# An antibody interface on a Streptomyces phosphopantetheine attachment domain

The binder covers a patch of short helices and adjoining loops on a phosphopantetheine attachment site domain from Streptomyces. Exposed leucines and isoleucines lie among serines there, bordered by charged residues, most of them acidic. All structures and binding outcomes described here are computed predictions, and none comes from an experiment.

Target sequence: MTEDSVLKAVLAAVREVAPGAEISDDTALIAQRVIDSLSLLSLVSLLEKEFSVTIRDSEILPAHFESPLAVRAFLKSKGC

Starting antibody Fv: VH: EVTLKESGPALVKPTQTLTLTCTFSGFSDNLWFYLDGWIRQPPGKALEWLANIQDDDRKYYNPSLKNRLTISKDTSKNQVVLTMTNMDPVDTATYYCARLADFKKFVWGQGTMVTVSS VL: DIQMTQSPSSLSASVGDRVTITCLASEDVGKLLAWYQQKPGKAPKLLIYAASRLESGVPSRFSGSGSGTDYTLTISSLQPEDFATYYCQQLKSRVLTFGGGTKVEIK

Structure prediction before any mutation:
């Protein structure tokens, strides 16, 4: 349950901004258009709220958001 | 340096079809998202969104104007085109094109004034 | 369609005043809301995106707040160059509606 609570929260946030999408740990969120330019901002807002962190504009990069695992790694780098 | 330039007629007669073209330059070839749109503003009045087209060709229209509007793009020319049918004097406005590159902000053209009168 | 109700439609204030402009959405826009400043004869200029994120180069006296349906633009100390009309825009739906605008007059 707590083994990967960050990944679990990331998957939930992605499902909220992309309802009905089939999402796994390595789903190519950008390449498969699961998220687009507008939904990426919504995802960032959800993650800031969930983890009580600030995600600066300079940190909103394709490498950080290309998959749920990439998002998890990014959040861990911010101390989550 | 990115730029957007609106082009089209400054004067149209009532019932005619307006065609406006937006030409984009200075943007990266590697944009992973973009959304191109048209907004108008009648003199002294509020901004009104008209239509947009995404990089994957999905199109969205203002519902009150949907039957009069067509948006399209020509990627090879870096252009987006708006067509608005059955023009009326109330459609007199400044027309802006804009691009949302990646996810951050719309970059706006300087606008073009279109007057509809006999 | 998400309707955006902006208030007040106009206001008059002195240099140094704290100015607050509100934008009410007809449904939850999930902080996908932008604020623009427009001066006469110019295209709108982005101030705030994602409800509270300050655009690069925008003075820190501008701030945005809110969530759900209620959003606020604040100018902490009004300056002479802040005479303009301000618009909110929701980006939650792909029908990207604007508020009706707030004209700020400086004395």
């Amino acid at each position: 349950m707590t083994e990967d609570s960050v990944l679990k929260a990331v998957l939930a946030a992605v499902r909220e901004v992309a309802p009905g999408a089939e999402i796994s740990d390595d789903t190519a969120l950008i390449a498969q258009r699961v998220i687009d330019s507008l939904s990426l901002l919504s995802l960032v807002s959800l993650l800031e709220k969930e983890f009580s962190v600030t995600i600066r504009d300079s940190e909103i990069l394709p490498a950080h958001f290309e998959s749920p695992l990439a998002v998890r790694a990014f959040l861990k780098s911010k101390g989550c | 340096e990115v730029t957007l330039k609106e082009s089209g007629p400054a004067l149209v007669k009532p019932t005619q079809t307006l065609t406006l073209t937006c030409t984009f330059s200075g943007f990266s070839d590697n944009l992973w998202f973009y959304l191109d749109g048209w907004i108008r503003q009648p003199p002294g009045k509020a901004l009104e969104w008209l239509a947009n087209i995404q990089d994957d060709d999905r199109k969205y229209y203002n519902p009150s104007l949907k039957n009069r509007l067509t948006i399209s793009k020509d990627t090879s020319k870096n252009q987006v085109v708006l067509t608005m049918t059955n023009m009326d004097p109330v459609d007199t406005a400044t027309y802006y094109c804009a691009r949302l590159a990646d996810f951050k902000k719309f970059v706006w053209g300087q606008g073009t004034m279109v007057t509809v009168s006999s | 369609d998400i309707q955006m109700t902006q208030s007040p439609s106009s206001l008059s204030a002195s240099v140094g005043d704290r100015v607050t402009i509100t934008c009410l959405a007809s449904e939850d826009v999930g902080k996908l809301l932008a604020w623009y400043q427009q001066k006469p004869g110019k295209a709108p200029k982005l101030l705030i995106y994602a409800a509270s994120r300050l655009e690069s180069g925008v003075p820190s006296r501008f701030s945005g707040s809110g969530s759900g349906t209620d959003y606020t633009l604040t100018i902490s100390s009004l300056q002479p160059e802040d005479f303009a009309t301000y618009y909110c825009q929701q980006l939650k739906s792909r029908v990207l509606t604007f508020g009706g605008g707030t004209k700020v007059e400086i004395k």

Binder residues are labelled VH or VL, and unlabelled residues belong to the target. Numbering runs sequentially along each chain and follows no antibody scheme. Each mutant is made from, and compared with, the template, meaning the best design so far.

## The helical face and its acidic border

The first mutant combines VH Asp55→Glu, at a CDR-H2 salt bridge to Arg33, with VH Phe103→Val, whose original ring in CDR-H3 lies against Ser37, Leu40, Leu41 and Ile60. It scores level with the template. The glutamate keeps the bridge and the valine loses only Ile60, a loss that new contacts elsewhere may offset.

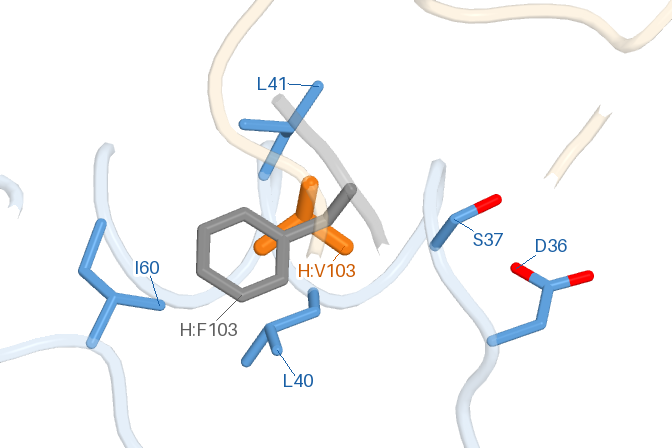
VH Phe103→Val near Ser37, Leu40, Leu41 and Ile60, with the old side chain gray, the new one orange and target residues blue. Here and below, any dashes link polar atoms that lie close in one sampled model; the text counts only contacts that most of the models share.

VL Leu91→Ile alters a CDR-L3 residue that rests on Leu38. Predicted binding is essentially unchanged. Isoleucine meets the same leucine, so either branching pattern seems to fit.

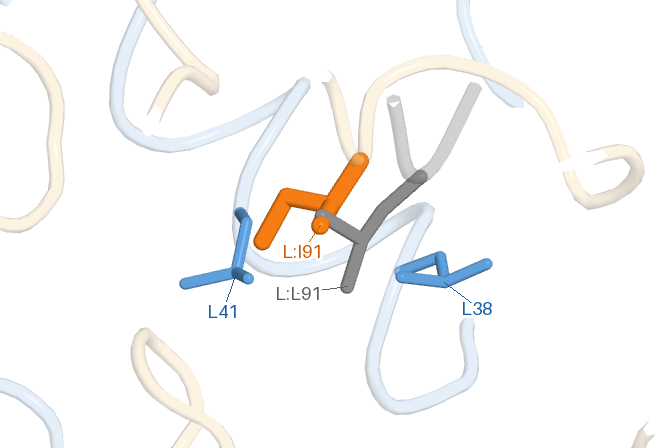
VL Leu91→Ile beside Leu38 and Leu41.

VL Tyr49→Asn and VL Arg53→Pro come together. The framework tyrosine hydrogen-bonds to Asp57, while the CDR-L2 arginine forms salt bridges with Glu48 and Asp57 and a hydrogen bond to the Ile55 backbone. The mutant scores about the same as the template. These bonds all disappear, but new ones from the VH Tyr34 backbone to Ser37 and from VH Gln54 to Asp36 may compensate.

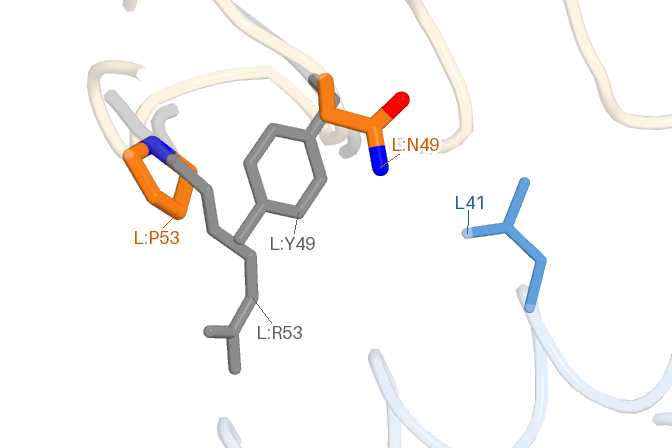
VL Tyr49→Asn and VL Arg53→Pro near Leu41, with the old binder laid onto the new pose.

VL Arg53→Ser replaces that partner of Glu48, Asp57 and Ile55 on its own. Again, predicted binding holds steady. Serine makes no lasting contact, which suggests that the arginine's bonds gain little more than they cost in lost hydration.

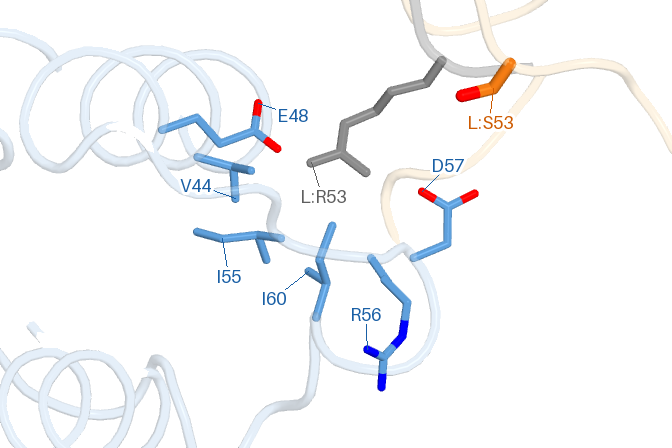
VL Arg53→Ser with Glu48, Ile55 and Asp57.

VH Asp102→Tyr changes a CDR-H3 residue that grazes Ser37, and VL Leu32→Phe a CDR-L1 residue seated against Leu41 and Ser42. Together they are predicted to impair binding. The complex cannot be modelled reliably, so crowding by either ring is only a possibility.

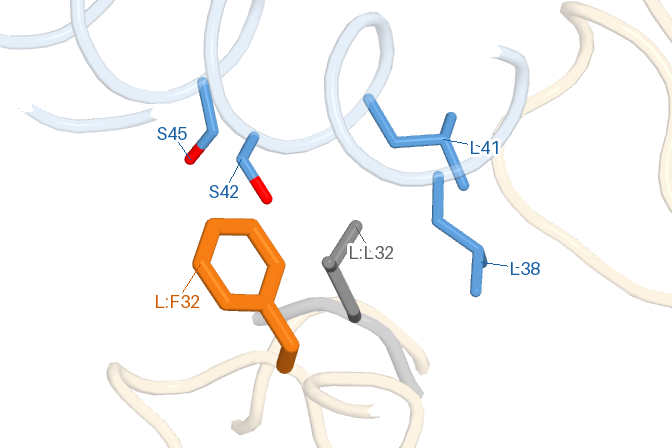
VL Leu32→Phe with Leu38, Leu41, Ser42 and Ser45.

In CDR-H3, VH Leu100→Asp puts a charge where leucine touches Leu38. The mutant scores alongside the template. Aspartate hydrogen-bonds to Ser37 while VH Leu35 settles against Leu38, perhaps making up for the lost nonpolar contact.

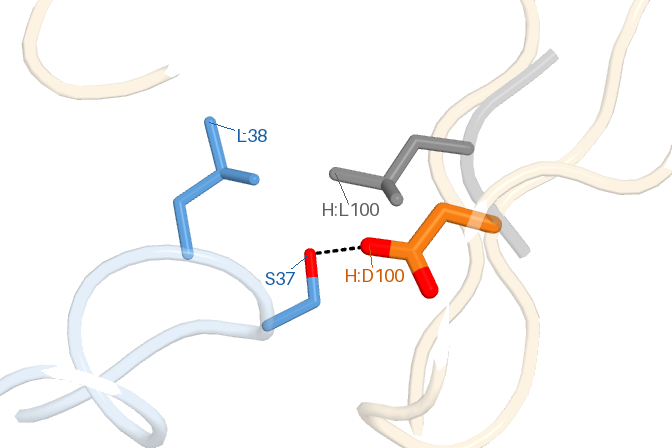
VH Leu100→Asp beside Ser37 and Leu38.

VL Leu32→Lys changes only the residue lying against Leu41 and Ser42. This mutant is predicted to bind far more weakly. No dependable pose emerges, though burying a charge against Leu41 is a plausible penalty.

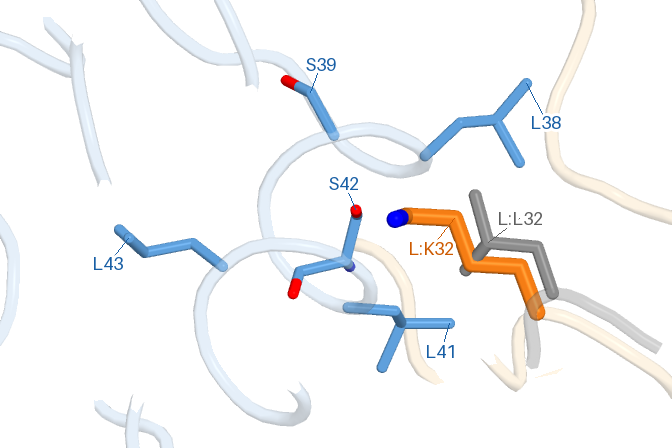
VL Leu32→Lys near Leu38, Leu41 and Ser42, with the mutant laid onto the template's pose.

The next mutant carries VH Leu35→Val, VH Lys104→His and VL Arg94→Phe. The first two original residues only brush Leu38 and Asp57, respectively, whereas the CDR-L3 arginine pairs with Asp36 and leans on Leu38. The combination scores below the template. Its placement on the target is uncertain, and no single mutation can be blamed. The starting design remains the template.

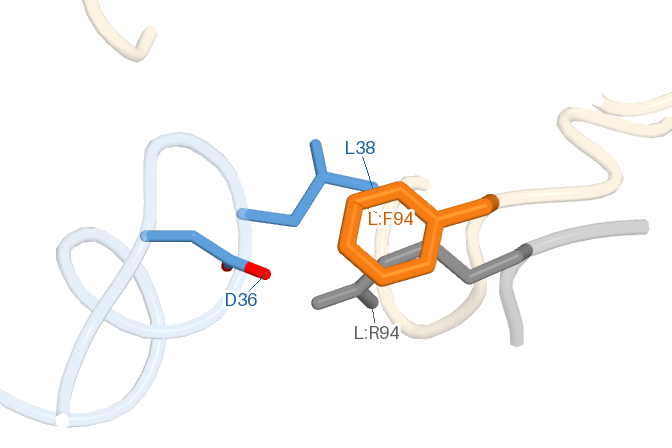
VL Arg94→Phe with Asp36 and Leu38.

## The flanks facing CDR-H1 and CDR-L1

VH Trp32→Phe shrinks a CDR-H1 ring that covers Ile30, Leu40 and Pro62, while VL Gly30→Arg adds a side chain where CDR-L1 scarcely reaches Ser45. The pair is predicted to bind far more tightly, and this mutant becomes the template. Phenylalanine keeps the ring's contacts and adds Leu61. The arginine forms a salt bridge with Glu16 and lies along Leu46, with a backbone hydrogen bond to Ser45. Elsewhere, VH Leu35 closes on Leu38, VH Gln54 on Asp36 and VL Leu91 on Leu41. Reaching fresh surface around Glu16 is an attractive explanation, but neither mutation is tested alone.

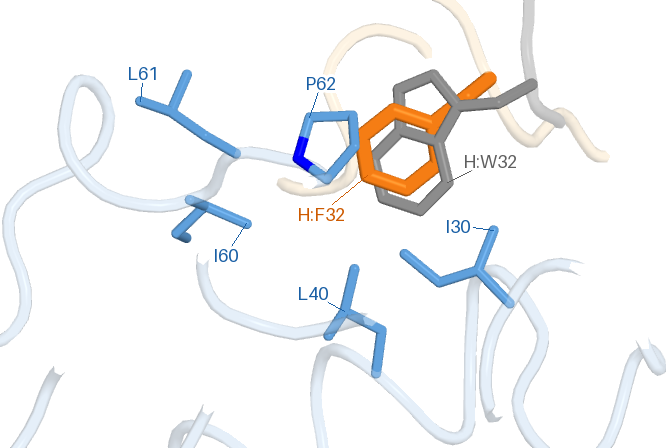
VH Trp32→Phe among Ile30, Leu40, Ile60, Leu61 and Pro62.

## Around Asp36, Leu38 and Leu41

VL Arg94→Ser shortens the side chain that pairs with Asp36 and rests on Leu38. It makes no clear difference to predicted binding. Serine loses the salt bridge and only skims Leu38, so the arginine's net contribution appears small.

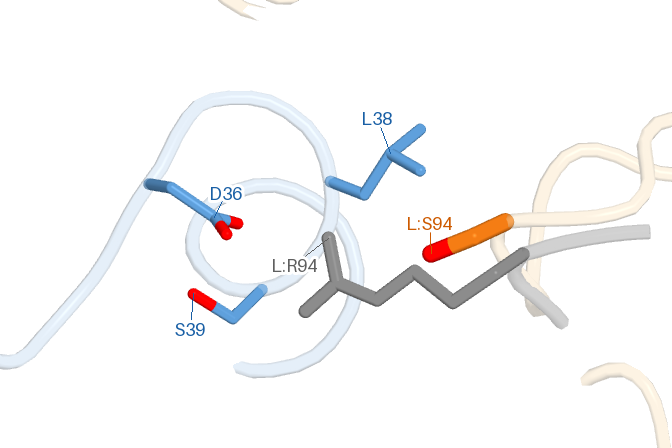
VL Arg94→Ser near Asp36, Leu38 and Ser39.

VH Leu35→Val, now made singly, trims the CDR-H1 residue that contacts Leu38 in this template. It scores far below the template. Valine leaves Leu38 and merely grazes Ser37, and VL Leu91 parts from Leu41. Leucine's extra reach probably keeps this nonpolar cluster closed.

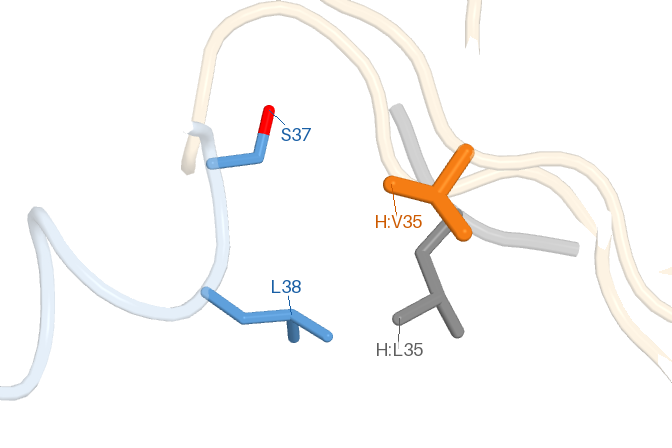
VH Leu35→Val beside Ser37 and Leu38.

VH Leu35→Phe enlarges the same neighbour of Leu38. It is paired with VH Arg58→Trp in CDR-H2, where the arginine bridges to Asp36 but sits near the like charge of Arg33. Predicted binding is much weaker. Phenylalanine still touches Leu38, but tryptophan finds no stable partner and VH Gln54 loses its packing against Asp36. The loss could reflect poorer engagement of Asp36, an ill-fitting ring at Leu38, or both.

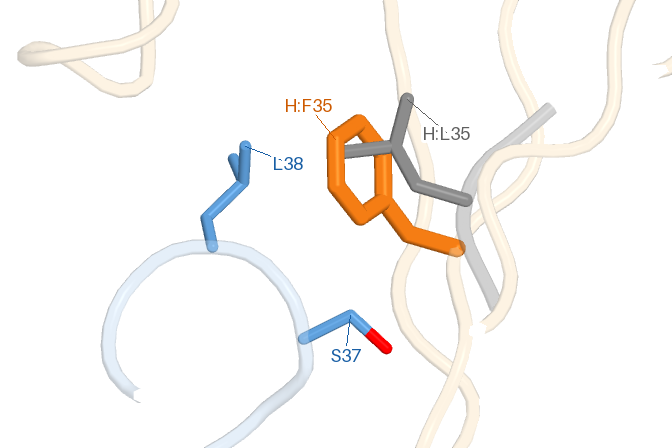
VH Leu35→Phe beside Ser37 and Leu38.

VL Leu32→Tyr replaces a leucine that now contacts Ser45 as well as Leu41 and Ser42. The mutation is predicted to impair binding severely. There is no trustworthy pose to inspect, but the phenylalanine, lysine and tyrosine results together suggest a site suited to a compact aliphatic group.

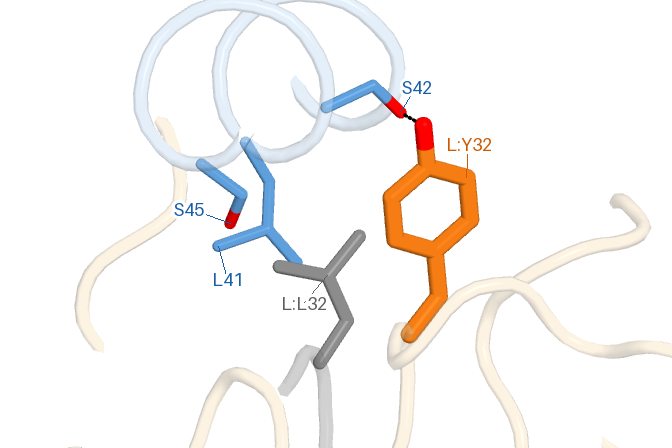
VL Leu32→Tyr with Leu41, Ser42 and Ser45.

VL Arg94→His offers an imidazole in place of the arginine that spans Asp36 and Leu38. It scores above the template and is carried forward. Histidine hydrogen-bonds to Asp36 and stays against Leu38, while VL Arg30 gains a hydrogen bond to Ser42 and VL Leu91 loses Leu41. Unlike serine, histidine serves both neighbours, possibly at a lower desolvation cost than arginine.

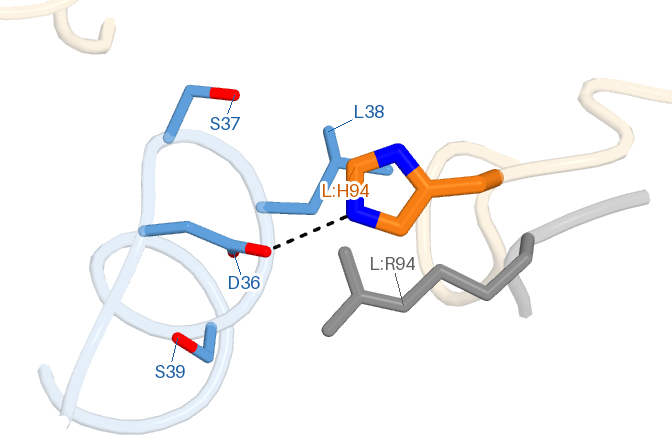
VL Arg94→His with Asp36, Ser37, Leu38 and Ser39.

VH Leu35→Asp and VL His94→Ala change two partners of Leu38, the second also bonded to Asp36. The mutant is predicted to bind much more weakly. Aspartate turns to hydrogen-bond with Ser37, alanine hardly reaches Leu38, and VL Arg30 loses its bonds to Ser42 and Ser45. Uncovering Leu38 is a likely cause, although the two effects cannot be separated.

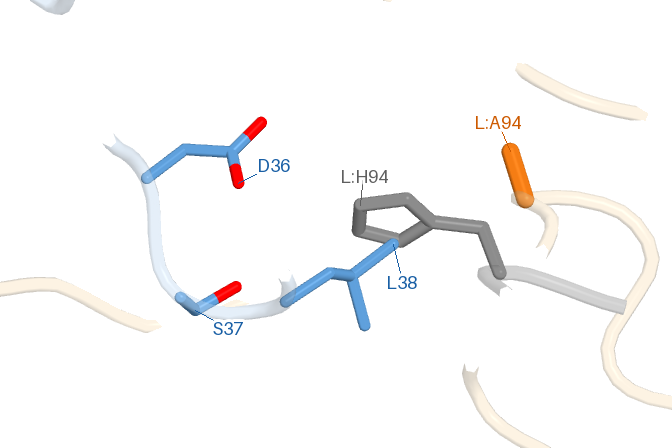
VL His94→Ala near Asp36, Ser37 and Leu38.

## From Ile30 to Asp57 and Pro62

VH Phe32→Trp, VH Phe33→Leu and VH Lys104→Arg are made together. The first ring covers Ile30, Leu40, Leu61 and Pro62, the second spreads over Ile30, Arg33, Ile35, Asp36, Ser37 and Leu40, and the CDR-H3 lysine rests against Asp57. The set is predicted to improve binding and becomes the template. Tryptophan adds Ile60, while leucine gives up Arg33 and Ile35. The arginine lies across Leu41 and Ile60, bridges to Glu48 and Asp57, and hydrogen-bonds to the Ile55 backbone. Meanwhile VH Phe103 releases Ile60, and VL Arg53 its bridge to Asp57. Arginine's long stem and charged tip seem well matched to this partly nonpolar, partly acidic edge, but the gain belongs to all three mutations jointly.

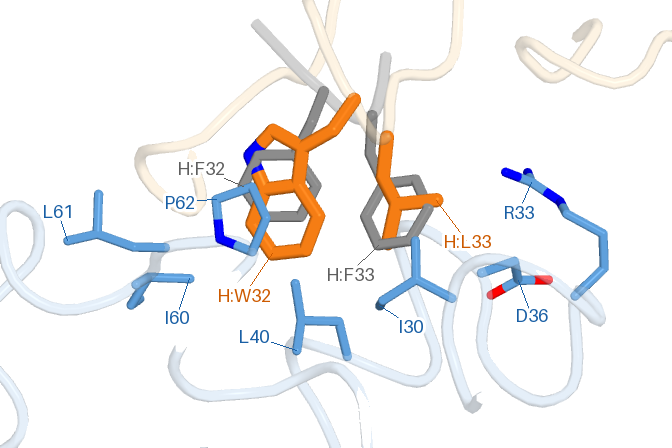
VH Phe32→Trp and VH Phe33→Leu with Ile30, Asp36, Leu40, Ile60 and Pro62.

VH Trp32→Tyr exchanges the ring that now spans Ile30, Leu40, Ile60, Leu61 and Pro62. It scores on a par with the template and is not adopted. Tyrosine retains only Ile30 and Pro62, hinting that an aromatic ring over those two is sufficient.

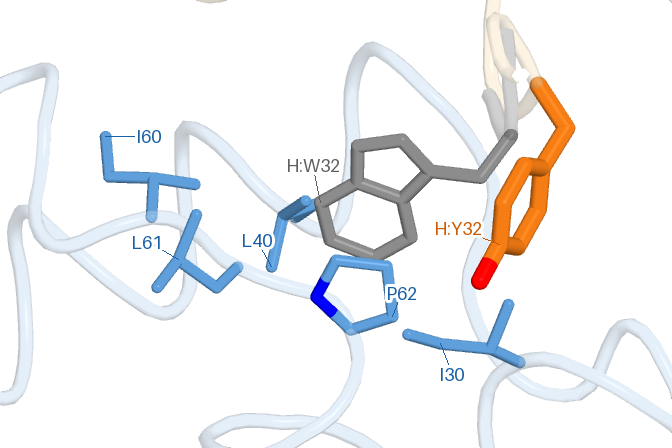
VH Trp32→Tyr among Ile30, Leu40, Ile60, Leu61 and Pro62.

## The interface as a whole

The best design differs from the start by VH Phe33→Leu, VH Lys104→Arg, VL Gly30→Arg and VL Arg94→His, with VH Trp32 restored. It is predicted to bind far more tightly than the start, and its interface is modelled with confidence.

Its sequence is: VH: EVTLKESGPALVKPTQTLTLTCTFSGFSDNLWLYLDGWIRQPPGKALEWLANIQDDDRKYYNPSLKNRLTISKDTSKNQVVLTMTNMDPVDTATYYCARLADFRKFVWGQGTMVTVSS VL: DIQMTQSPSSLSASVGDRVTITCLASEDVRKLLAWYQQKPGKAPKLLIYAASRLESGVPSRFSGSGSGTDYTLTISSLQPEDFATYYCQQLKSHVLTFGGGTKVEIK

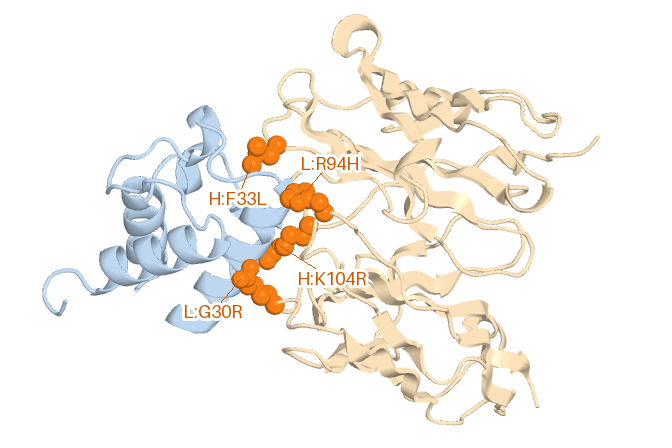
The whole final complex, with the target pale blue, the binder pale orange and side chains that differ from the start as orange spheres.

The predictions favor a binder that meets Leu38 and Leu41 with closely fitting aliphatic side chains, above all VH Leu35 and VL Leu32. Beside them, VL His94 is the preferred partner for both Asp36 and Leu38, and VH position 32 accepts several aromatic rings over Ile30 and Pro62. They also favor designs in which VL Arg30 reaches Glu16 and VH Arg104 reaches Glu48 and Asp57, although that evidence comes from combined mutations. Salt bridges are not all equally valuable, since those at VL positions 53 and 94 can be removed with little predicted effect. The changes to avoid are a charge or an aromatic ring at VL position 32, and a shorter side chain at VH position 35, where aspartate and phenylalanine are also suspect.